# Side-chain replacements in a nanobody against a Mesorhizobium DUF3095 protein

The site on this DUF3095 domain-containing protein from Mesorhizobium poses a mixed chemical problem. Aliphatic and aromatic side chains lie among charged and amide groups, so a binder must cover nonpolar surface without depriving polar neighbours of hydrogen bonds. All structures and binding outcomes here are computed, not measured.

Target sequence: MLLALDDAISSAVLAGRAADAEIFGVIDLTSKIEARIGAISLGRAIQFVANASVLGYDVRGAMVLYGDPGTPSLRIWDCEHLWAQYAGALLEP

Starting nanobody: QVQLQESGGGLVQAGGSLRLSCTTSGFTSSILLVSWFRQAPGEEREFVGAIQWFPEKTDYADSVKGRFTISRDNAKNTFYLQMNSLKTEDTAVYYCAAIVYATGSKLTAESYNYWGQGTQVTVSS

The two are predicted to dock like this:
Amino acid sequence: MLLALDDAISSAVLAGRAADAEIFGVIDLTSKIEARIGAISLGRAIQFVANASVLGYDVRGAMVLYGDPGTPSLRIWDCEHLWAQYAGALLEP
Amino acid sequence: QVQLQESGGGLVQAGGSLRLSCTTSGFTSSILLVSWFRQAPGEEREFVGAIQWFPEKTDYADSVKGRFTISRDNAKNTFYLQMNSLKTEDTAVYYCAAIVYATGSKLTAESYNYWGQGTQVTVSS
């Protein structure tokens, strides 16, 4: 069983799921360079990081930037927990 | 809860063209990857090509590269397989399939969470 994230973090992510987020640190294994990922919704970014290894990406170094300046980024582990717990709710408008 | 429905199959002469559609419904905003597969009688199901939603990219089996193109129309929740320069060996039932979440670390037919029911393509000489 995966440990749940802090309730404050989970609440903030759900509330901001439709707002733009940025992903850094993802390597496209075909091209061997960092994937250029434009702004997408926070929910979509979490989905991508949690699931993209099956699509040929190395997501081990991923960082999802969201919220106000200074907010700690979500790492692959956070995205995996959030996706496991909330899945489709993260993608609702 | 994604549903997929193929259409556009039919009979076409070798050298001809045909466009298949895969209409998606349900929670379509959750789709990460759509792929086309095909299966001829007595054969194993064969990968044809895929389109990834984000970041957008396509990939194709060597047997169809340069002849087939996958595209999407987000407004219609529809993916297309444009098949050009068709050969008799392209005869098969064509399926679309979608990935919404990973079930392993390697992309295999078992990775696909949802499948359509198939549409027949027959290429006559």

Numbering runs sequentially along each chain. Initially, the nanobody's CDR1 hydrogen-bonds to target R44 and Q47, CDR2 covers target I37, I40, F48 and Y57, and CDR3 meets target Q47, N51 and V54. Each step makes replacements in the template, the best nanobody so far.

## Step 1: S30E and F54K

In CDR1, S30 makes a backbone hydrogen bond with target Q47, while F54 in CDR2 rests on target I37, I40 and F48. The modelled interface deteriorates sharply, and the template stays. No reliable pose emerges. Lysine probably suits the nonpolar patch poorly, although the glutamate may also contribute.

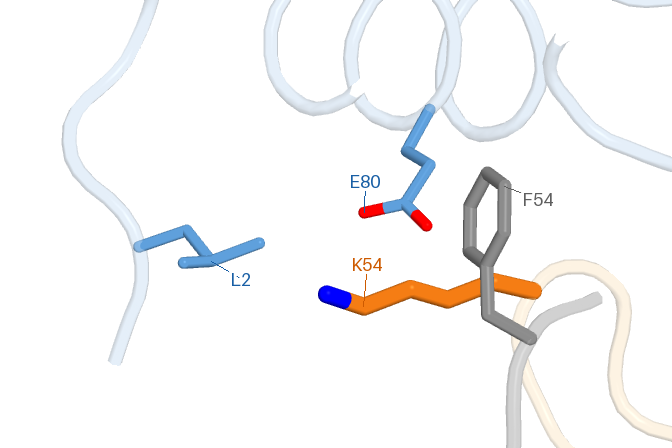
F54K near target L2 and E80, with the old binder overlaid on the new pose (old side chain gray, new orange, target residues blue). Each close-up shows one of several predicted models, with close polar atoms joined by dashes; only those that persist from model to model count as bonds in the text.

## Step 2: L33M

L33 in CDR1 lies against target L55. The variant is a poorer predicted binder and is dropped. Its placement is uncertain, but branched leucine may fit here better than the more flexible methionine.

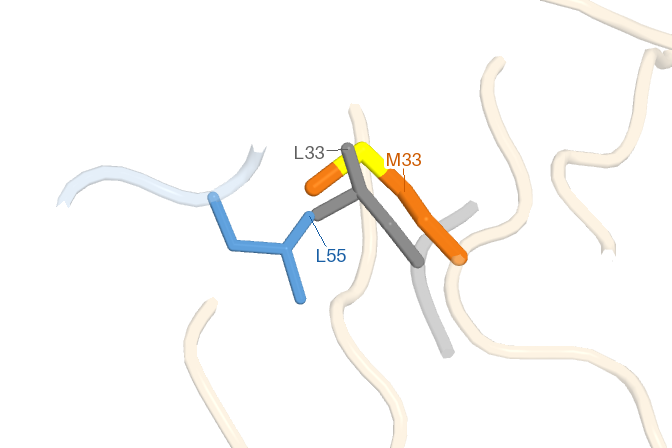
L33M beside target L55.

## Step 3: F54N and Y101R

F54 covers the nonpolar patch, and Y101 in CDR3 grazes target N51 and W83. The predicted effect is strongly negative, so neither replacement is kept. The complex cannot be modelled confidently. A polar residue at binder position 54 is again a plausible cause, inseparable here from the arginine.

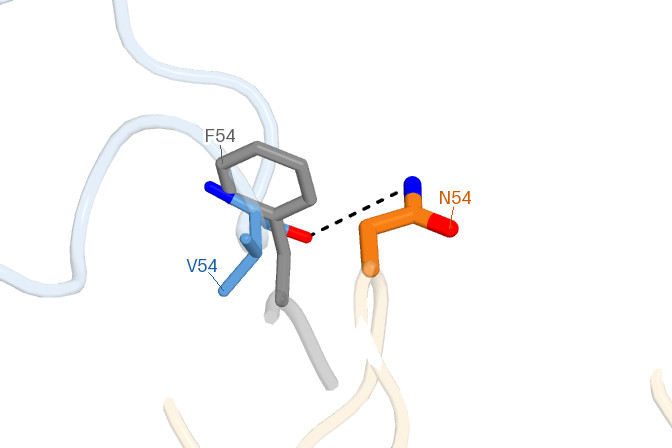
F54N near target V54, with the old binder overlaid on the new pose.

## Step 4: Y101S and S105P

Both CDR3 residues make only glancing contact, Y101 with target N51 and W83, and S105 with target S53 and V54. The modelled interface improves greatly, and this variant becomes the template.

S101 hydrogen-bonds to target W83 and packs against it, while P105 skims target V54. Binder S30 gains a backbone hydrogen bond with target R44, and binder P55 and L107 reach target I37 and L55, respectively. Binder A102 loses its packing against target N51 and V54. The small hydroxyl side chain may approach the indole more easily than tyrosine, and proline may stiffen the loop, but neither effect is isolated.

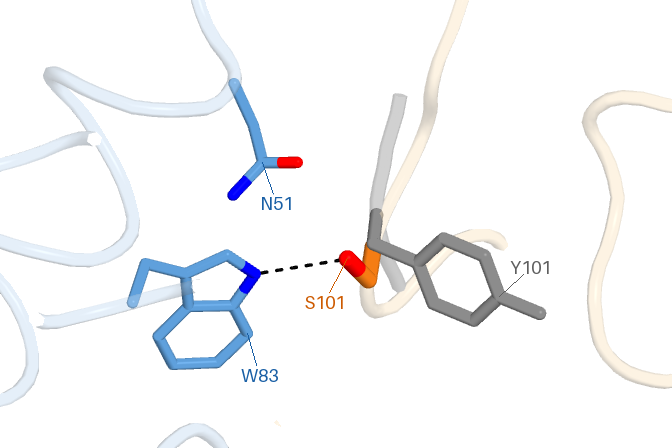
Y101S with target N51 and W83.

## Step 5: P55I

P55 in CDR2 sits against target I37 and F48. The variant is far inferior by the score and is set aside. With no dependable pose, one can only infer that this template's loop needs proline's constraint or lacks room for isoleucine.

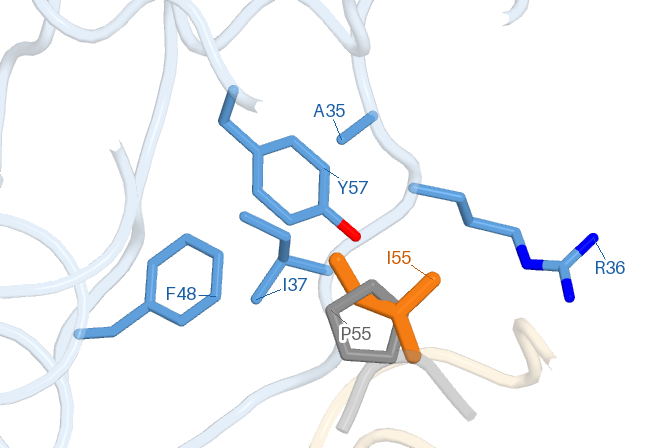
P55I among target I37, F48 and Y57.

## Step 6: S101P and L107Y

S101 bonds to target W83, and L107 in CDR3 contacts target V54 and L55. The result is a much poorer predicted binder, leaving the template unchanged. No convincing arrangement is found. Proline removes the bonding hydroxyl and tyrosine adds bulk, either of which could be responsible.

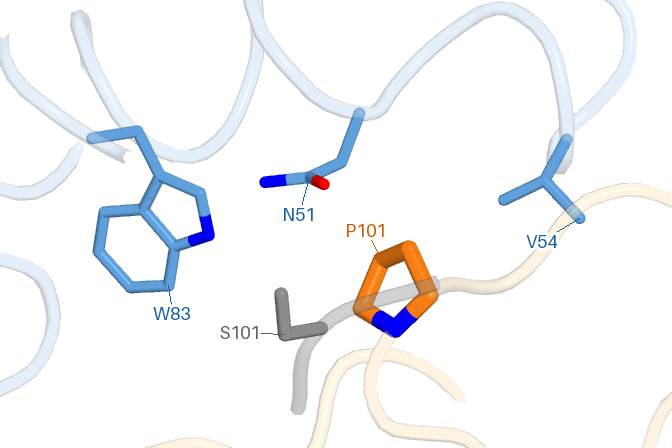
S101P with target N51, V54 and W83.

## Step 7: F54I and K57Y

F54 touches target I37, I40, R44 and F48, while K57 in CDR2 forms a salt bridge with target D28 and leans on target Y57. The modelled interface deteriorates markedly, and the pair is discarded.

I54 retains target I40 and R44, but the new tyrosine finds no stable partner. Binder Q52 loses its packing against target Y57, although binder P55 gains it. Loss of the salt bridge is a likely cost, possibly alongside reduced coverage of the patch.

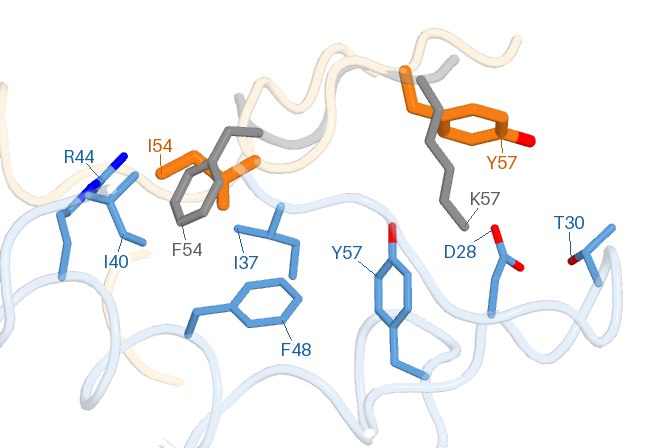
F54I and K57Y with target D28, I37, I40, R44, F48 and Y57.

## Step 8: I31T and F54S

I31 in CDR1 makes a backbone hydrogen bond with target R44, and F54 covers the adjacent patch. The predicted effect is heavily negative, and the template stands. The pose is unresolved. Both replacements trade nonpolar bulk for a hydroxyl, which may undermine packing at the patch or within CDR1.

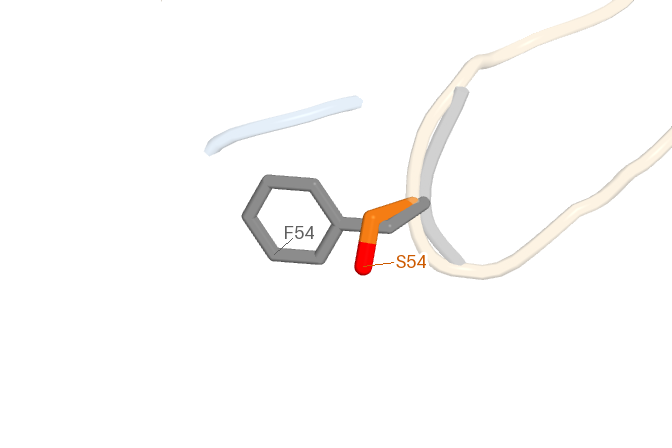
F54S, with the old binder overlaid on the new pose and no target residue close enough to draw.

## Step 9: F54I and I99L

F54 contacts target I37, I40, R44 and F48, whereas I99 in CDR3 has no lasting target contact. This variant is superior by the score and becomes the template.

I54 packs against target I37 and I40, and L99 brushes target L55. Binder P55 gains packing with target Y57 and binder A102 with target V54, while binder K57 and L107 lose theirs with target Y57 and L55. Isoleucine appears to preserve the nonpolar character that the patch needs. This points toward K57Y as the liability in step 7, without showing which replacement supplies the present gain.

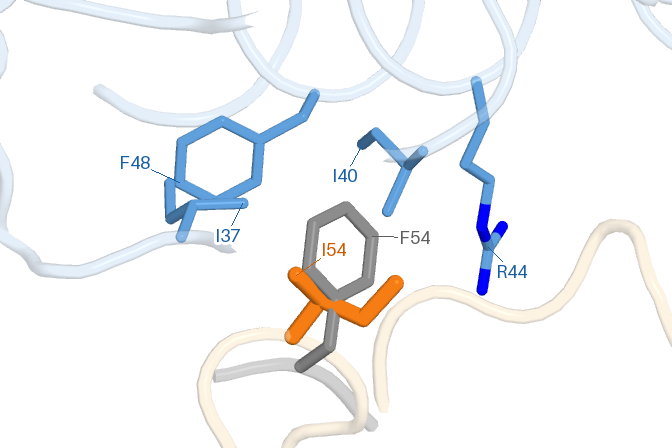
F54I with target I37, I40, R44 and F48.

## Step 10: S30T and L99G

S30 makes backbone hydrogen bonds with target R44 and Q47, and L99 lightly meets target L55. A far poorer predicted binder results and is not retained. It has no trustworthy pose. Glycine may loosen CDR3, or threonine's branch may distort CDR1.

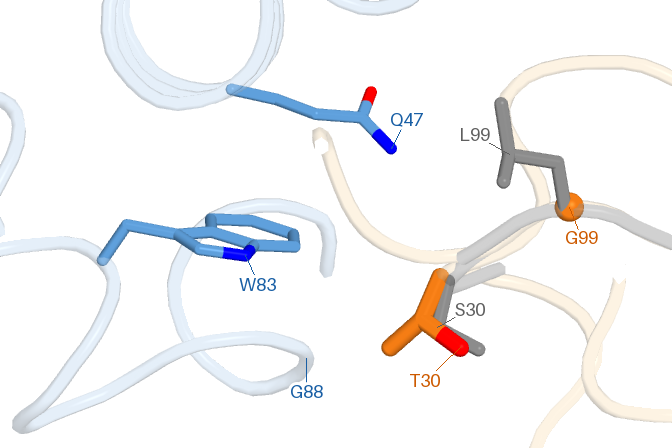
S30T and L99G near target Q47, W83 and G88, with the old binder overlaid on the new pose.

## Step 11: W53G and S101E

W53 in CDR2 grazes target R44, and S101 bonds to target W83. The modelled interface deteriorates severely, so the template is kept. The pose shifts, and neither new residue holds a target contact. Binder S30 loses its bond with target R44, and binder P55 leaves target I37. Glutamate may fit poorly beside the indole, while glycine could make CDR2 too mobile.

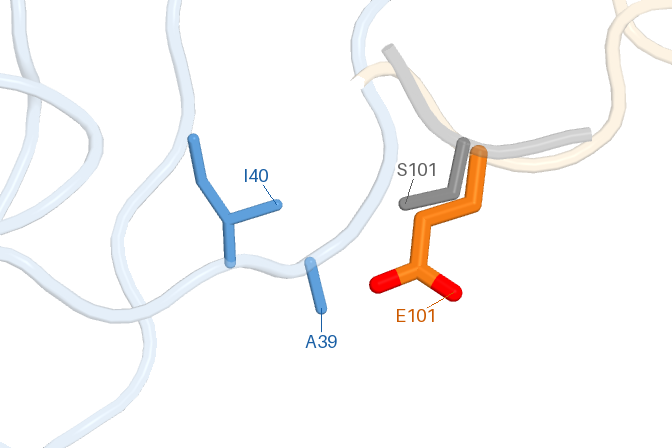
S101E near target A39 and I40, with the old binder overlaid on the new pose.

## Step 12: S101R and P105S

S101 both bonds to and packs against target W83, while P105 skims target V54. The predicted effect is negative, and both replacements are dropped. R101 keeps the packing without the hydrogen bond, S105 remains peripheral, and binder A102 regains packing with target N51. The missing bond or a more flexible loop could explain the decline.

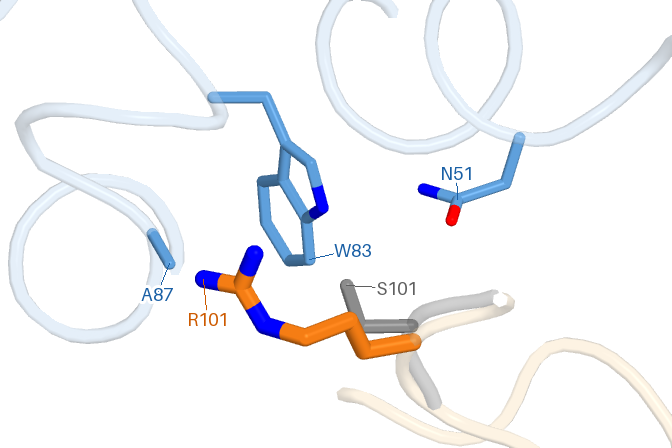
S101R with target N51, W83 and A87.

## Step 13: Q52Y and V100Y

Q52 in CDR2 hydrogen-bonds to and rests on target Y57, and V100 in CDR3 makes a backbone hydrogen bond with target Q47. By the score, the variant is inferior to the template, which remains.

Y52 lies against target L55 instead. Y100 preserves the backbone bond and adds packing with target W83 and L91, and binder I54 reaches target F48. The extra nonpolar contact may fail to repay the loss of glutamine's hydrogen bond.

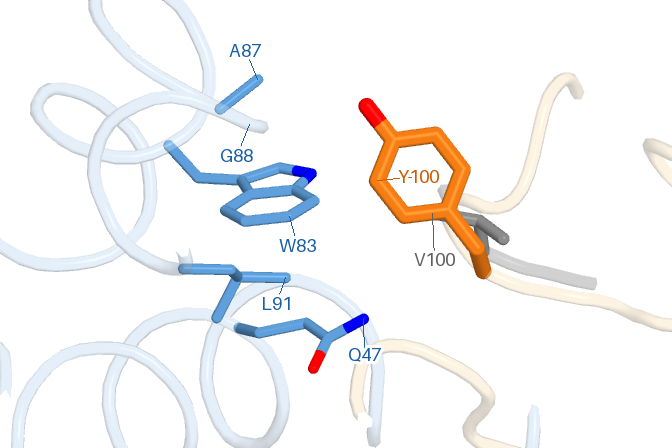
V100Y with target Q47, W83 and L91.

## Step 14: A109E

A109 in CDR3 makes no persistent contact with the target. The predicted effect is essentially neutral, and the template is unchanged. E109 also finds no partner, which probably explains why its charge is tolerated.

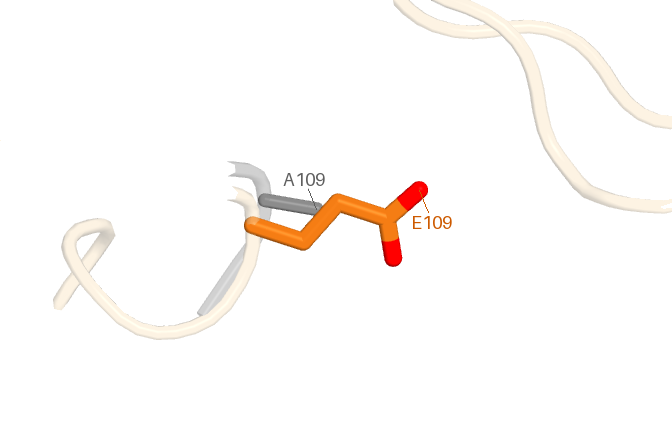
A109E, with no target residue close enough to draw.

## Step 15: I54H and G104I

I54 covers target I37 and I40, and G104 in CDR3 just reaches target V54. The variant is a much poorer predicted binder and is discarded. Its binding geometry is uncertain. Histidine may be too polar for the patch, and isoleucine may not accommodate a turn that glycine allows.

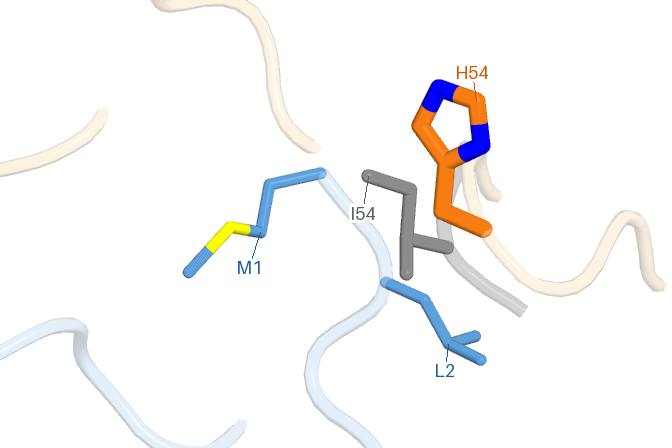
I54H near target M1 and L2, with the old binder overlaid on the new pose.

## Step 16: F27Y and S30I

F27 in CDR1 rests on target L91, and S30 makes backbone bonds with target R44 and Q47. The modelled interface deteriorates greatly, and neither replacement carries forward. Y27 loses steady contact, while I30 keeps both bonds and itself meets target L91. The added hydroxyl may disfavour the ring's position, or isoleucine may displace the ring.

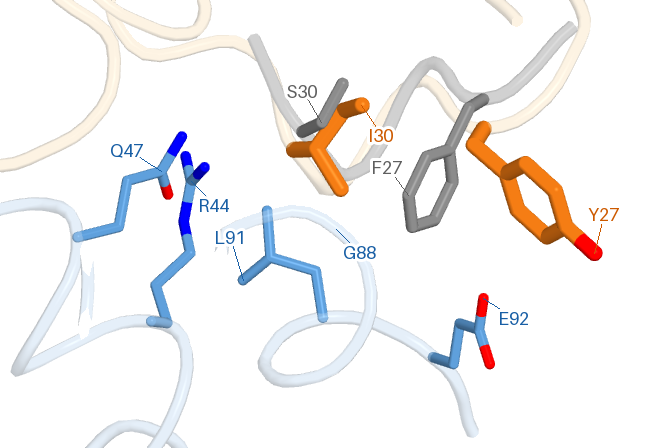
S30I and F27Y with target R44, Q47, G88, L91 and E92.

## Step 17: F27V and L107F

F27 contacts target L91, and L107 now only grazes target V54. The pair is far inferior by the score, so the template holds. Neither new side chain engages the target steadily. Binder Q52 switches from target Y57 to L55, and binder K57 loses its salt bridge with target D28. Valine is probably too short to substitute for the ring, and the CDR2 changes suggest a disturbance spreading across the interface.

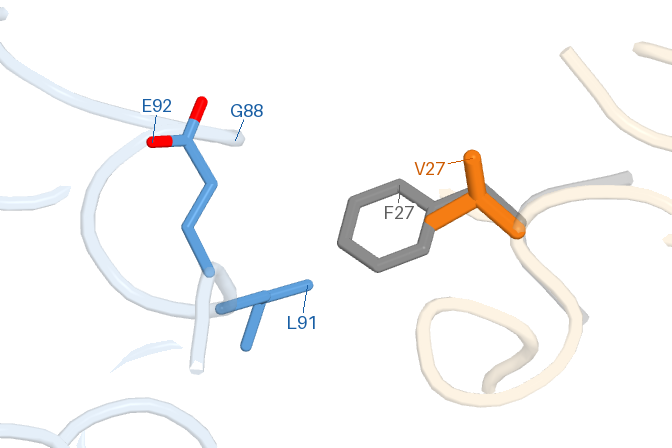
F27V with target G88, L91 and E92.

## Step 18: W53A and A109E

W53 has marginal contact with target R44, and A109 has no steady partner. The variant is a better predicted binder and becomes the template.

A53 still grazes target R44, E109 stays unengaged, and binder S30 loses its backbone bond with target R44. These contacts do not explain the gain. Because A109E alone is neutral in step 14, W53A is the likelier cause, perhaps by removing bulk that contributes little.

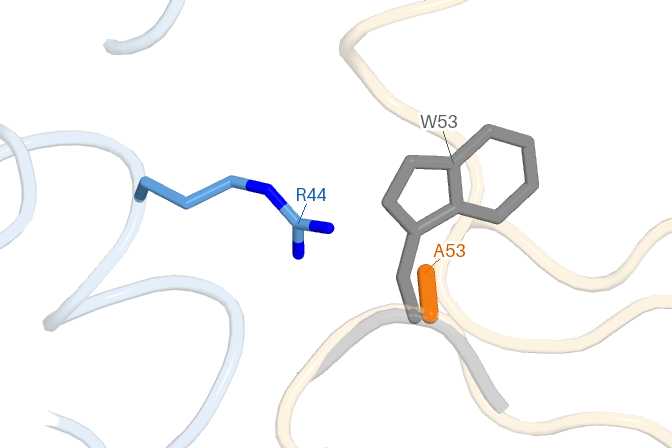
W53A beside target R44.

## Step 19: P55I

P55 now lies against target I37, F48 and Y57. The predicted effect is positive, and the replacement is kept.

I55 holds the same partners. Binder I54 gains packing with target F48, binder Q52 adds a hydrogen bond to the backbone of target L55, and binder S30 recovers its bond with target R44. The same replacement is strongly unfavourable in step 5, before F54I, I99L, W53A and A109E. Smaller neighbours at binder positions 53 and 54 plausibly make room for it.

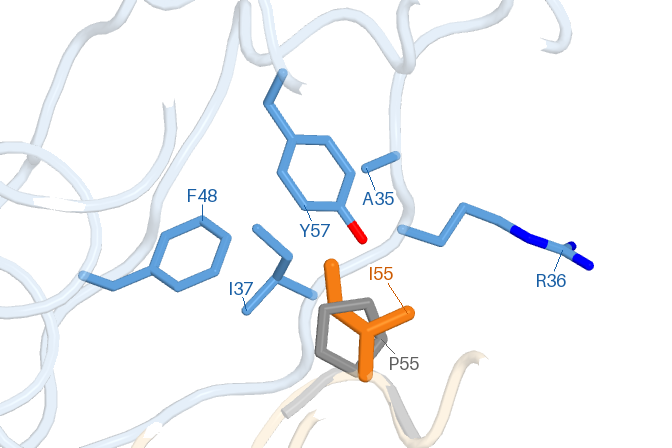
P55I among target I37, F48 and Y57.

## The resulting design and what the target favours

The step 19 variant is the best overall, carrying W53A, F54I, P55I, I99L, Y101S, S105P and A109E. It is a far better predicted binder than the start, with a confidently modelled interface.

Final sequence: QVQLQESGGGLVQAGGSLRLSCTTSGFTSSILLVSWFRQAPGEEREFVGAIQAIIEKTDYADSVKGRFTISRDNAKNTFYLQMNSLKTEDTAVYYCAALVSATGPKLTEESYNYWGQGTQVTVSS

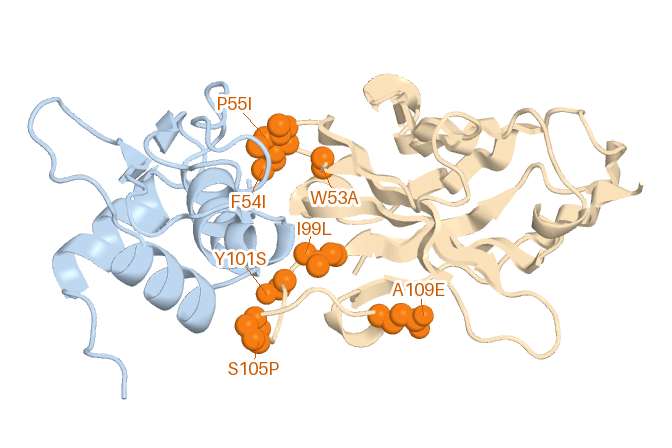
The final complex, with the target pale blue, the binder pale orange and side chains that differ from the start as orange spheres.

The predictions favour nonpolar side chains at binder positions 54 and 55, over the patch around target I37 and F48, with isoleucines doing well beside a small residue at 53. They also favour keeping binder F27 against target L91, binder L32 against target Q47, F48 and N51, and binder L33 against target L55.

Polar contacts frame this packing. Binder residues 29 to 31, 100 and 102 make backbone hydrogen bonds along target R44, Q47 and N51. The preferred side chains are glutamine at 52 for target Y57, lysine at 57 for target D28, and serine at 101 for target W83.

The predictions disfavour variants with a polar or charged residue at 54, glycine introduced at 53 or 99, or aromatic bulk in place of a hydrogen bond or salt bridge. Most of this evidence comes from paired replacements, so individual assignments remain inferences, and a replacement disfavoured in one template can merit retesting once its neighbours change.